User: The target is a killer toxin Kp4 domain-containing protein: MKFFTTISLFSLFMTSALAVASPAPSAVAVLETSPSSPLMKRETIDCKGSSLCHFLNGDHCRQAFEEGFADSVTYYSEVRRVVIQFDLFKTYCLAMFTCENPDDYAWGKTGAELKERFRNLKTVSNCEKCGTNWFWGSCRVTLNYCSGKGCGTA
The starting binder is a nanobody: QVQLVETGGGLVQAGGSLRLSCAASGNGLSEYVFGWFRQAPGKQRELVAAINTDGRAKYADSVKGRFTISRDNTKGSVYLQMNSLKPEDTAVYYCAAFYWDDYGREKEYWGRGTQVTVSS

Modelled complex:
Amino acid sequence: MKFFTTISLFSLFMTSALAVASPAPSAVAVLETSPSSPLMKRETIDCKGSSLCHFLNGDHCRQAFEEGFADSVTYYSEVRRVVIQFDLFKTYCLAMFTCENPDDYAWGKTGAELKERFRNLKTVSNCEKCGTNWFWGSCRVTLNYCSGKGCGTA
Amino acid sequence: QVQLVETGGGLVQAGGSLRLSCAASGNGLSEYVFGWFRQAPGKQRELVAAINTDGRAKYADSVKGRFTISRDNTKGSVYLQMNSLKPEDTAVYYCAAFYWDDYGREKEYWGRGTQVTVSS
């Protein structure tokens, strides 16, 4: 059970967005998420979710995707990551990557790209707790409240 | 297909108590999260209390210590015991049920509501 305090290093890597934003010239151009950018117009974001999303802690939802996906790993539809809040209600935040069209299952996305699409829920559309970003073909990332077998916990 | 019917609403004086009941019908009710929501005239619907699949509960700050949610999966019933009622508790109270399928898709089911009126 005991784990390294290196979990905070994940947070440092993520909070070190300085490194993500600073090191590459093309990353600067890509990381500029101005409303006029063509890359921004390819995303469709909504902040909808469960009526129970009010119970979620946004930090735990951020933890679900920031710690649930490794930057250099390639992921394929479908991937689920769940963080349990330490409260008496046993609240669950689900971070999910999925594609609706089976033809899109073969197209992998790196953890770095998936995390950026999750971050855009807040940074582009100011979603507080829950939302969905349709960012490529039929593929999306979603933050939502879940419970039971739908979380993979039952 | 969960159906929800609320009962137990009515008129009560401030400081009094009411118990709301929600009759839930359908299969697999033990897998549902249940909640009580309320909506006062001119206000948005707000969460009052919720009870998860393992019986743990959470409450809005405005009702904590005064209201208790409970469930009886055998009877298919969800209850809201409301004590020390205040005029600001006046609202239509709705029972809601929440289910997540194997694909993580949420289903929400709502009752028609029951009126609670707390007179000063």
Where do they meet?

Model: The site includes the target's helical residues S51, L52 and F55, a loop stretch from D87 to T91, and a patch from Y145 to G150. The nanobody's CDR2 faces F55 and the loop, CDR3 reaches S50 to L52 and the Y145 patch, and framework residues lie against S51 and F55. Numbering is sequential along each chain, with no antibody scheme applied. All structures and outcomes here are computed predictions, and none comes from an assay.

User: What happens with F98I? In CDR3, F98 rests against the target's S51 and L52.

Model: The variant is predicted to bind far worse, and no reliable pose emerges. Isoleucine is hydrophobic too, but it probably cannot cover this helical surface as a broad, flat ring does.

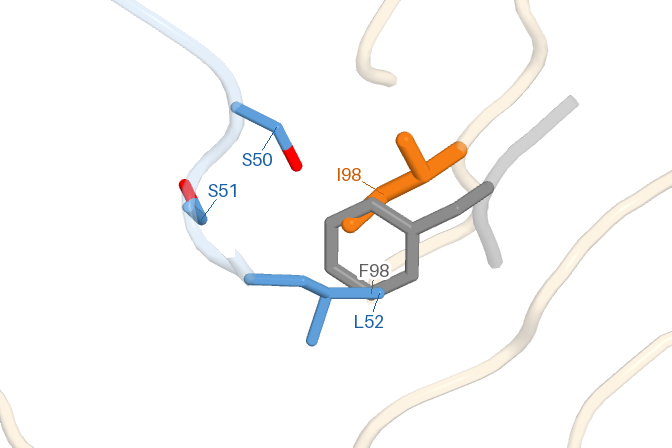
F98I beside the target's S50, S51 and L52, with the old side chain gray, the new one orange and target residues blue. Only one of the repeated predictions is pictured each time, with dashes for its possible hydrogen bonds; the text goes by what most predictions agree on, which may be fewer bonds.

User: And D101E, where the CDR3 aspartate only grazes the target's G150?

Model: It is superior by the score and becomes the current lead. The longer glutamate still only brushes G150, while the backbone of the binder's Y103 loses a hydrogen bond to the target's R80. The contacts do not explain the gain.

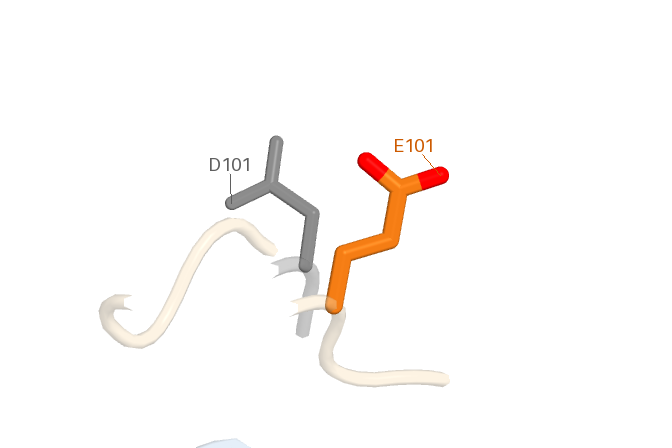
D101E, with no target residue near enough to draw.

User: K107, also in CDR3, has no consistent contact with the target. How does K107S fare?

Model: Predicted binding is much worse, and the placement of the nanobody becomes uncertain. No direct contact accounts for this. The lysine may help hold CDR3 in shape, though that is conjecture.

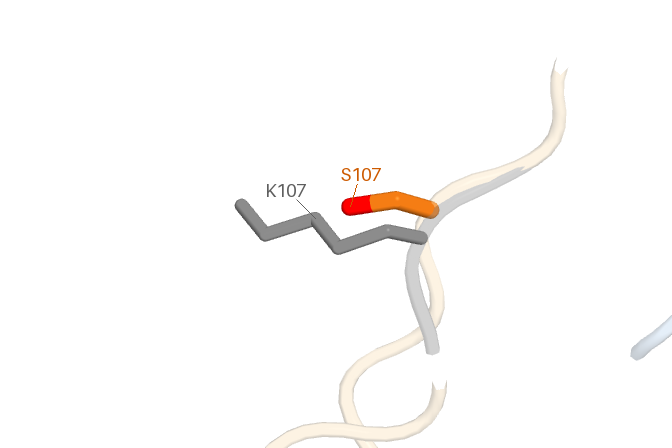
K107S, with no target residue within drawing range.

User: What about K58A in CDR2? The lysine lies against the target's F55 and F89, hydrogen-bonds to the F55 backbone and forms a salt bridge with D87.

Model: The score is essentially unchanged, so the current lead keeps K58. Alanine retains only the packing on F55. Elsewhere, the binder's R56 leaves the target's L88, and its Y103 picks up A154. The salt bridge seems to add little overall, perhaps because exposed charges are already well served by water.

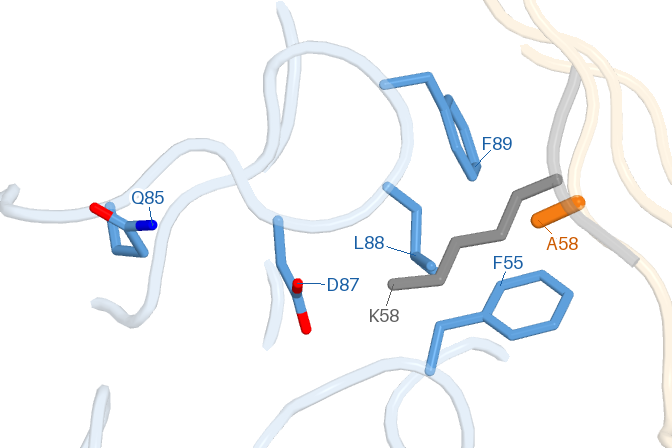
K58A with the target's F55, Q85, D87, L88 and F89.

User: Take F98K+E108T, both in CDR3. F98 covers the target's S51 and L52, and E108 hydrogen-bonds to the side chain and backbone of S51.

Model: This pair is far inferior by the score and yields no dependable pose. A charge beside L52 is plausibly costly, and threonine may be too short to reach S51, but the two effects cannot be separated.

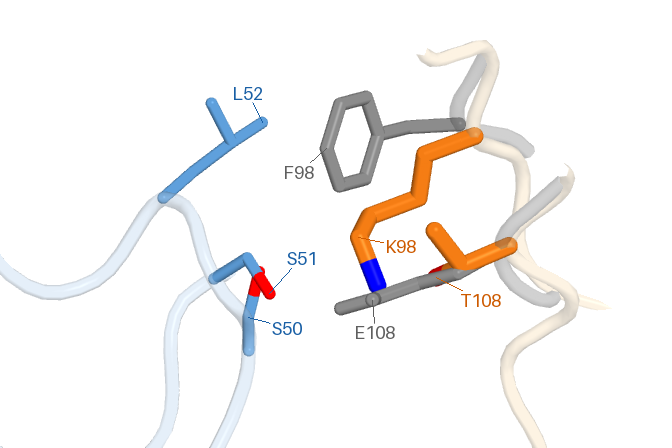
F98K+E108T overlaid on the earlier design's pose, near the target's S50, S51 and L52.

User: How about V33T+W100V? V33 in CDR1 skims the target's L52, F89 and S147. W100 in CDR3 packs against L52, Y145, C146 and S147, and hydrogen-bonds to the Y145 backbone.

Model: The variant is expected to bind much worse, and its pose is unresolved. Valine offers little of tryptophan's surface, while threonine brings a hydroxyl near hydrophobic residues. Either could contribute.

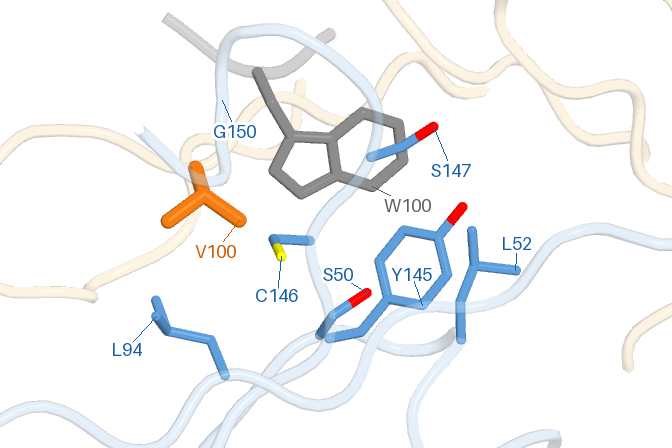
W100V amid the target's S50, L52, L94, Y145, C146, S147 and G150.

User: What does K58W do, replacing the lysine that meets the target's F55, D87 and F89?

Model: It is predicted to bind worse. Tryptophan lies against H54, F55 and F89, and the binder's V33 now packs against F89, but the salt bridge and backbone hydrogen bond are gone. Since alanine sheds those bonds without a clear penalty, the likelier problem is fitting a bulky, rigid ring here.

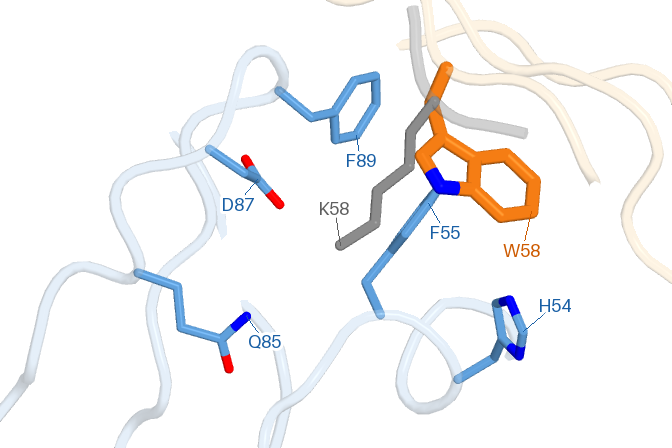
K58W with the target's H54, F55, Q85, D87 and F89.

User: And F98T, at the ring that sits on the target's S51 and L52?

Model: The score marks it as far inferior, with no trustworthy pose. Threonine is small and partly polar, so it would presumably leave much of L52 uncovered.

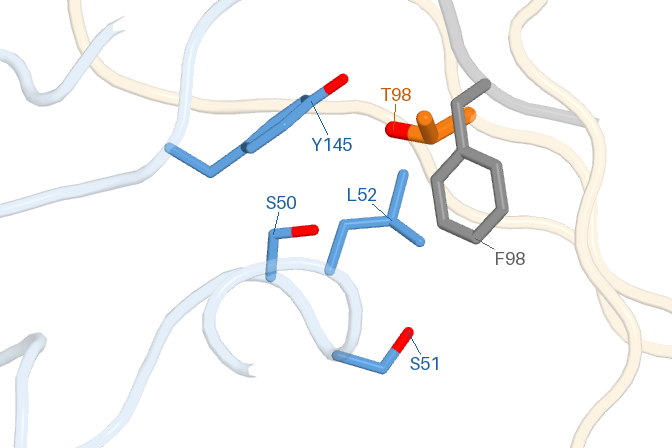
F98T near the target's S50, S51, L52 and Y145.

User: Consider Y99R+E108D in CDR3. Y99 makes only glancing contact with the target's K149, and E108 hydrogen-bonds to S51.

Model: Together they are predicted to bind far worse, and the complex has no well-defined arrangement. Arginine might repel K149, and aspartate keeps the charge of glutamate but may fall short of S51. Neither mutation is tested alone, so the cause stays open.

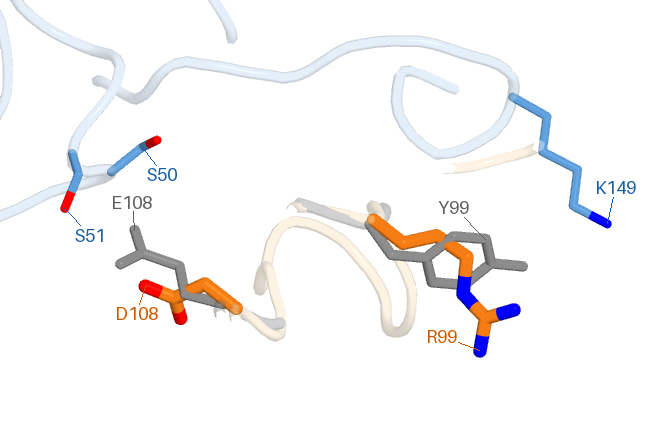
Y99R+E108D superposed on the earlier design's pose, with the target's S50, S51 and K149.

User: What of W100Y? The tryptophan spans the target's L52 and Y145 to S147, with a hydrogen bond to the Y145 backbone.

Model: Modelled binding is much worse, and no convincing pose is found. An aromatic ring alone is apparently insufficient. Tyrosine has less surface than the fused rings of tryptophan, and its hydrogen-bond donor points elsewhere.

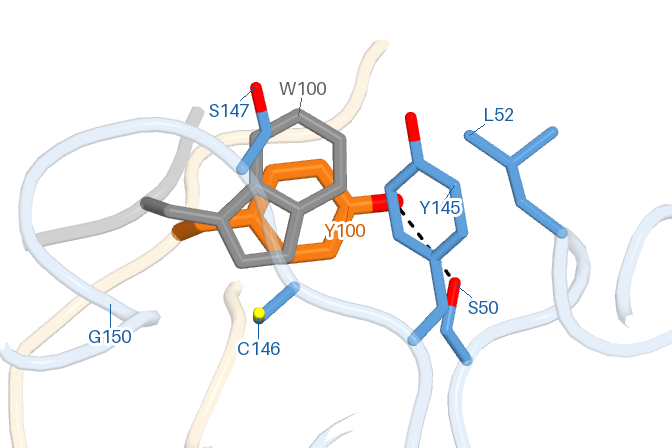
W100Y among the target's S50, L52, Y145, C146, S147 and G150.

User: And W100N, replacing those same tryptophan contacts?

Model: That variant is far inferior by the score, again without a settled pose. Asparagine can donate a hydrogen bond but supplies little packing surface. With the tyrosine result, this suggests that the patch needs tryptophan's size and shape.

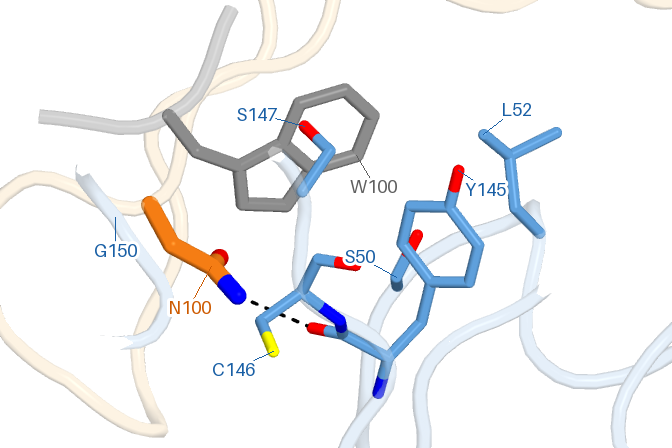
W100N alongside the target's S50, L52, Y145, C146, S147 and G150.

User: How does F98L do against the target's S51 and L52, where the phenylalanine packs?

Model: It is predicted to bind far worse, and its position on the target is uncertain. Leucine fails as isoleucine does, so hydrophobicity alone seems inadequate. The flat ring probably matters, for covering the helix, supporting CDR3 or both.

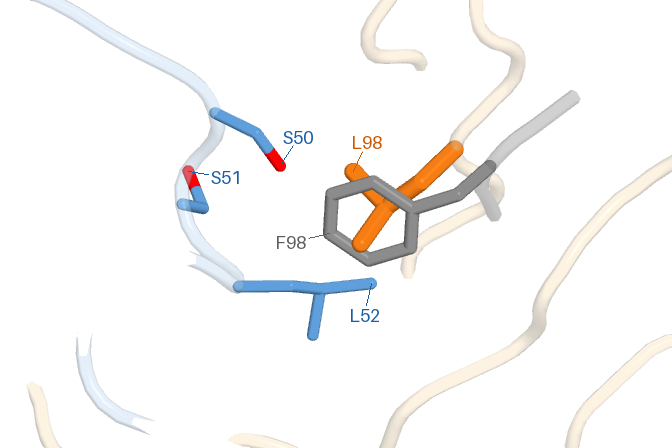
F98L next to the target's S50, S51 and L52.

User: In CDR2, R56 leans on the target's L88. What comes of R56M?

Model: The variant is predicted to bind better and takes over as the current lead, with E101 retained. Methionine packs against the same L88. A flexible, uncharged chain likely suits a leucine neighbor better than arginine does, and removing a positive charge near the target's K90 may also help.

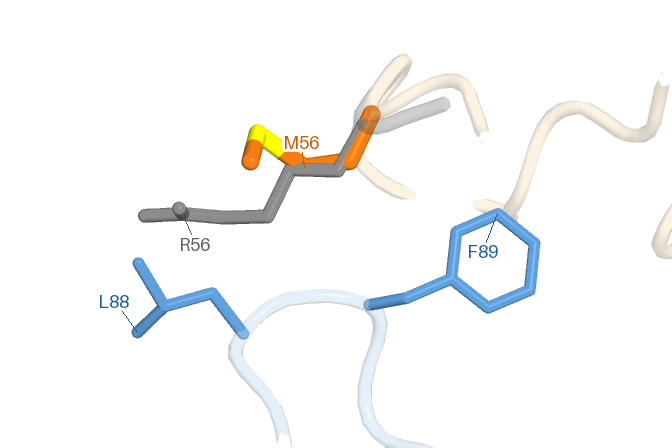
R56M beside the target's L88 and F89.

User: What about V33I+E101D? V33 lightly touches the target's L52 and F89, and E101, which returns to its starting aspartate, just brushes G150.

Model: The pair is superior by the score, so the current lead now carries I33, M56 and D101. Isoleucine packs against L52 and Y145, while D101 only grazes K149. The binder's K58 gains a hydrogen bond to T91. Its E31 loses a salt bridge with K149, and W100 loses both its L52 contact and its hydrogen bond to the Y145 backbone. The extra carbon of isoleucine plausibly fills a hydrophobic gap, but the gain cannot be assigned to either mutation alone.

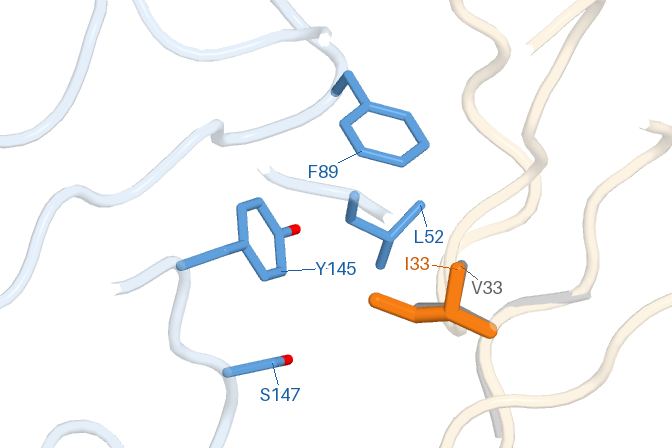
V33I with the target's L52, F89, Y145 and S147.

User: And I33N+K58F? I33 sits against the target's L52 and Y145. K58 lies on F55 and F89, pairs with D87 and hydrogen-bonds to T91.

Model: Predicted binding is far worse, and the nanobody shifts on the target. N33 keeps L52 and hydrogen-bonds to S147 but loses Y145, while F58 touches only F55. The binder's A50 trades F55 and F89 for L52, its L47 leaves L52, and its E31 regains the K149 salt bridge and packs there. A polar group at 33 and a rigid ring at 58 could each disturb the hydrophobic fit.

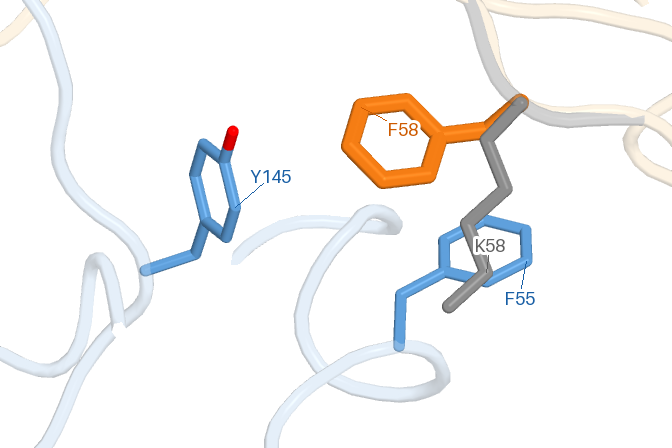
K58F, with the old binder overlaid on the new pose, near the target's F55 and Y145.

User: Which design comes out best overall?

Model: It is the starting nanobody with V33I+R56M: QVQLVETGGGLVQAGGSLRLSCAASGNGLSEYIFGWFRQAPGKQRELVAAINTDGMAKYADSVKGRFTISRDNTKGSVYLQMNSLKPEDTAVYYCAAFYWDDYGREKEYWGRGTQVTVSS
It is predicted to bind far better than the start, and its modelled interface is confident.

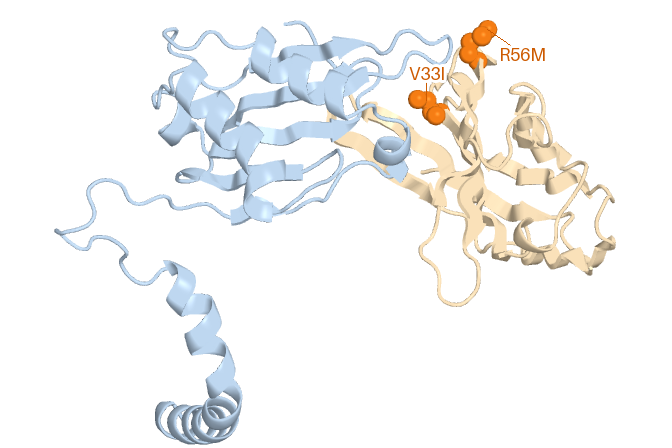
The whole final complex, with the target pale blue, the binder pale orange and side chains that differ from the start as orange spheres.

User: What does this target want from a binder?

Model: The predictions favor two large aromatic anchors in CDR3: F98 over the target's S51 and L52, and W100 across Y145, C146, S147 and G150. Every replacement tried at either position is heavily penalized, even leucine at 98 and tyrosine at 100. They also favor methionine at 56 against L88 and, with less certainty, isoleucine at 33 against L52 and Y145.

Position 58 accepts lysine or alanine, while aromatic rings there look unfavorable. Position 101 barely meets the target, and both acidic residues appear in improved designs. K107 is best kept despite lacking a steady contact. So is E108, which hydrogen-bonds to S51, although it is only changed in pairs.

The remaining modelled contacts are untested. The binder's F37 and W110 flank the target's S51, its L47, A50 and N52 cover F55 and F89 between them, and its D54, D102 and E106 meet K90, K149 and S50, respectively. Overall, the predictions argue against shrinking the anchors, adding bulk at 58 or, more tentatively, making position 33 polar.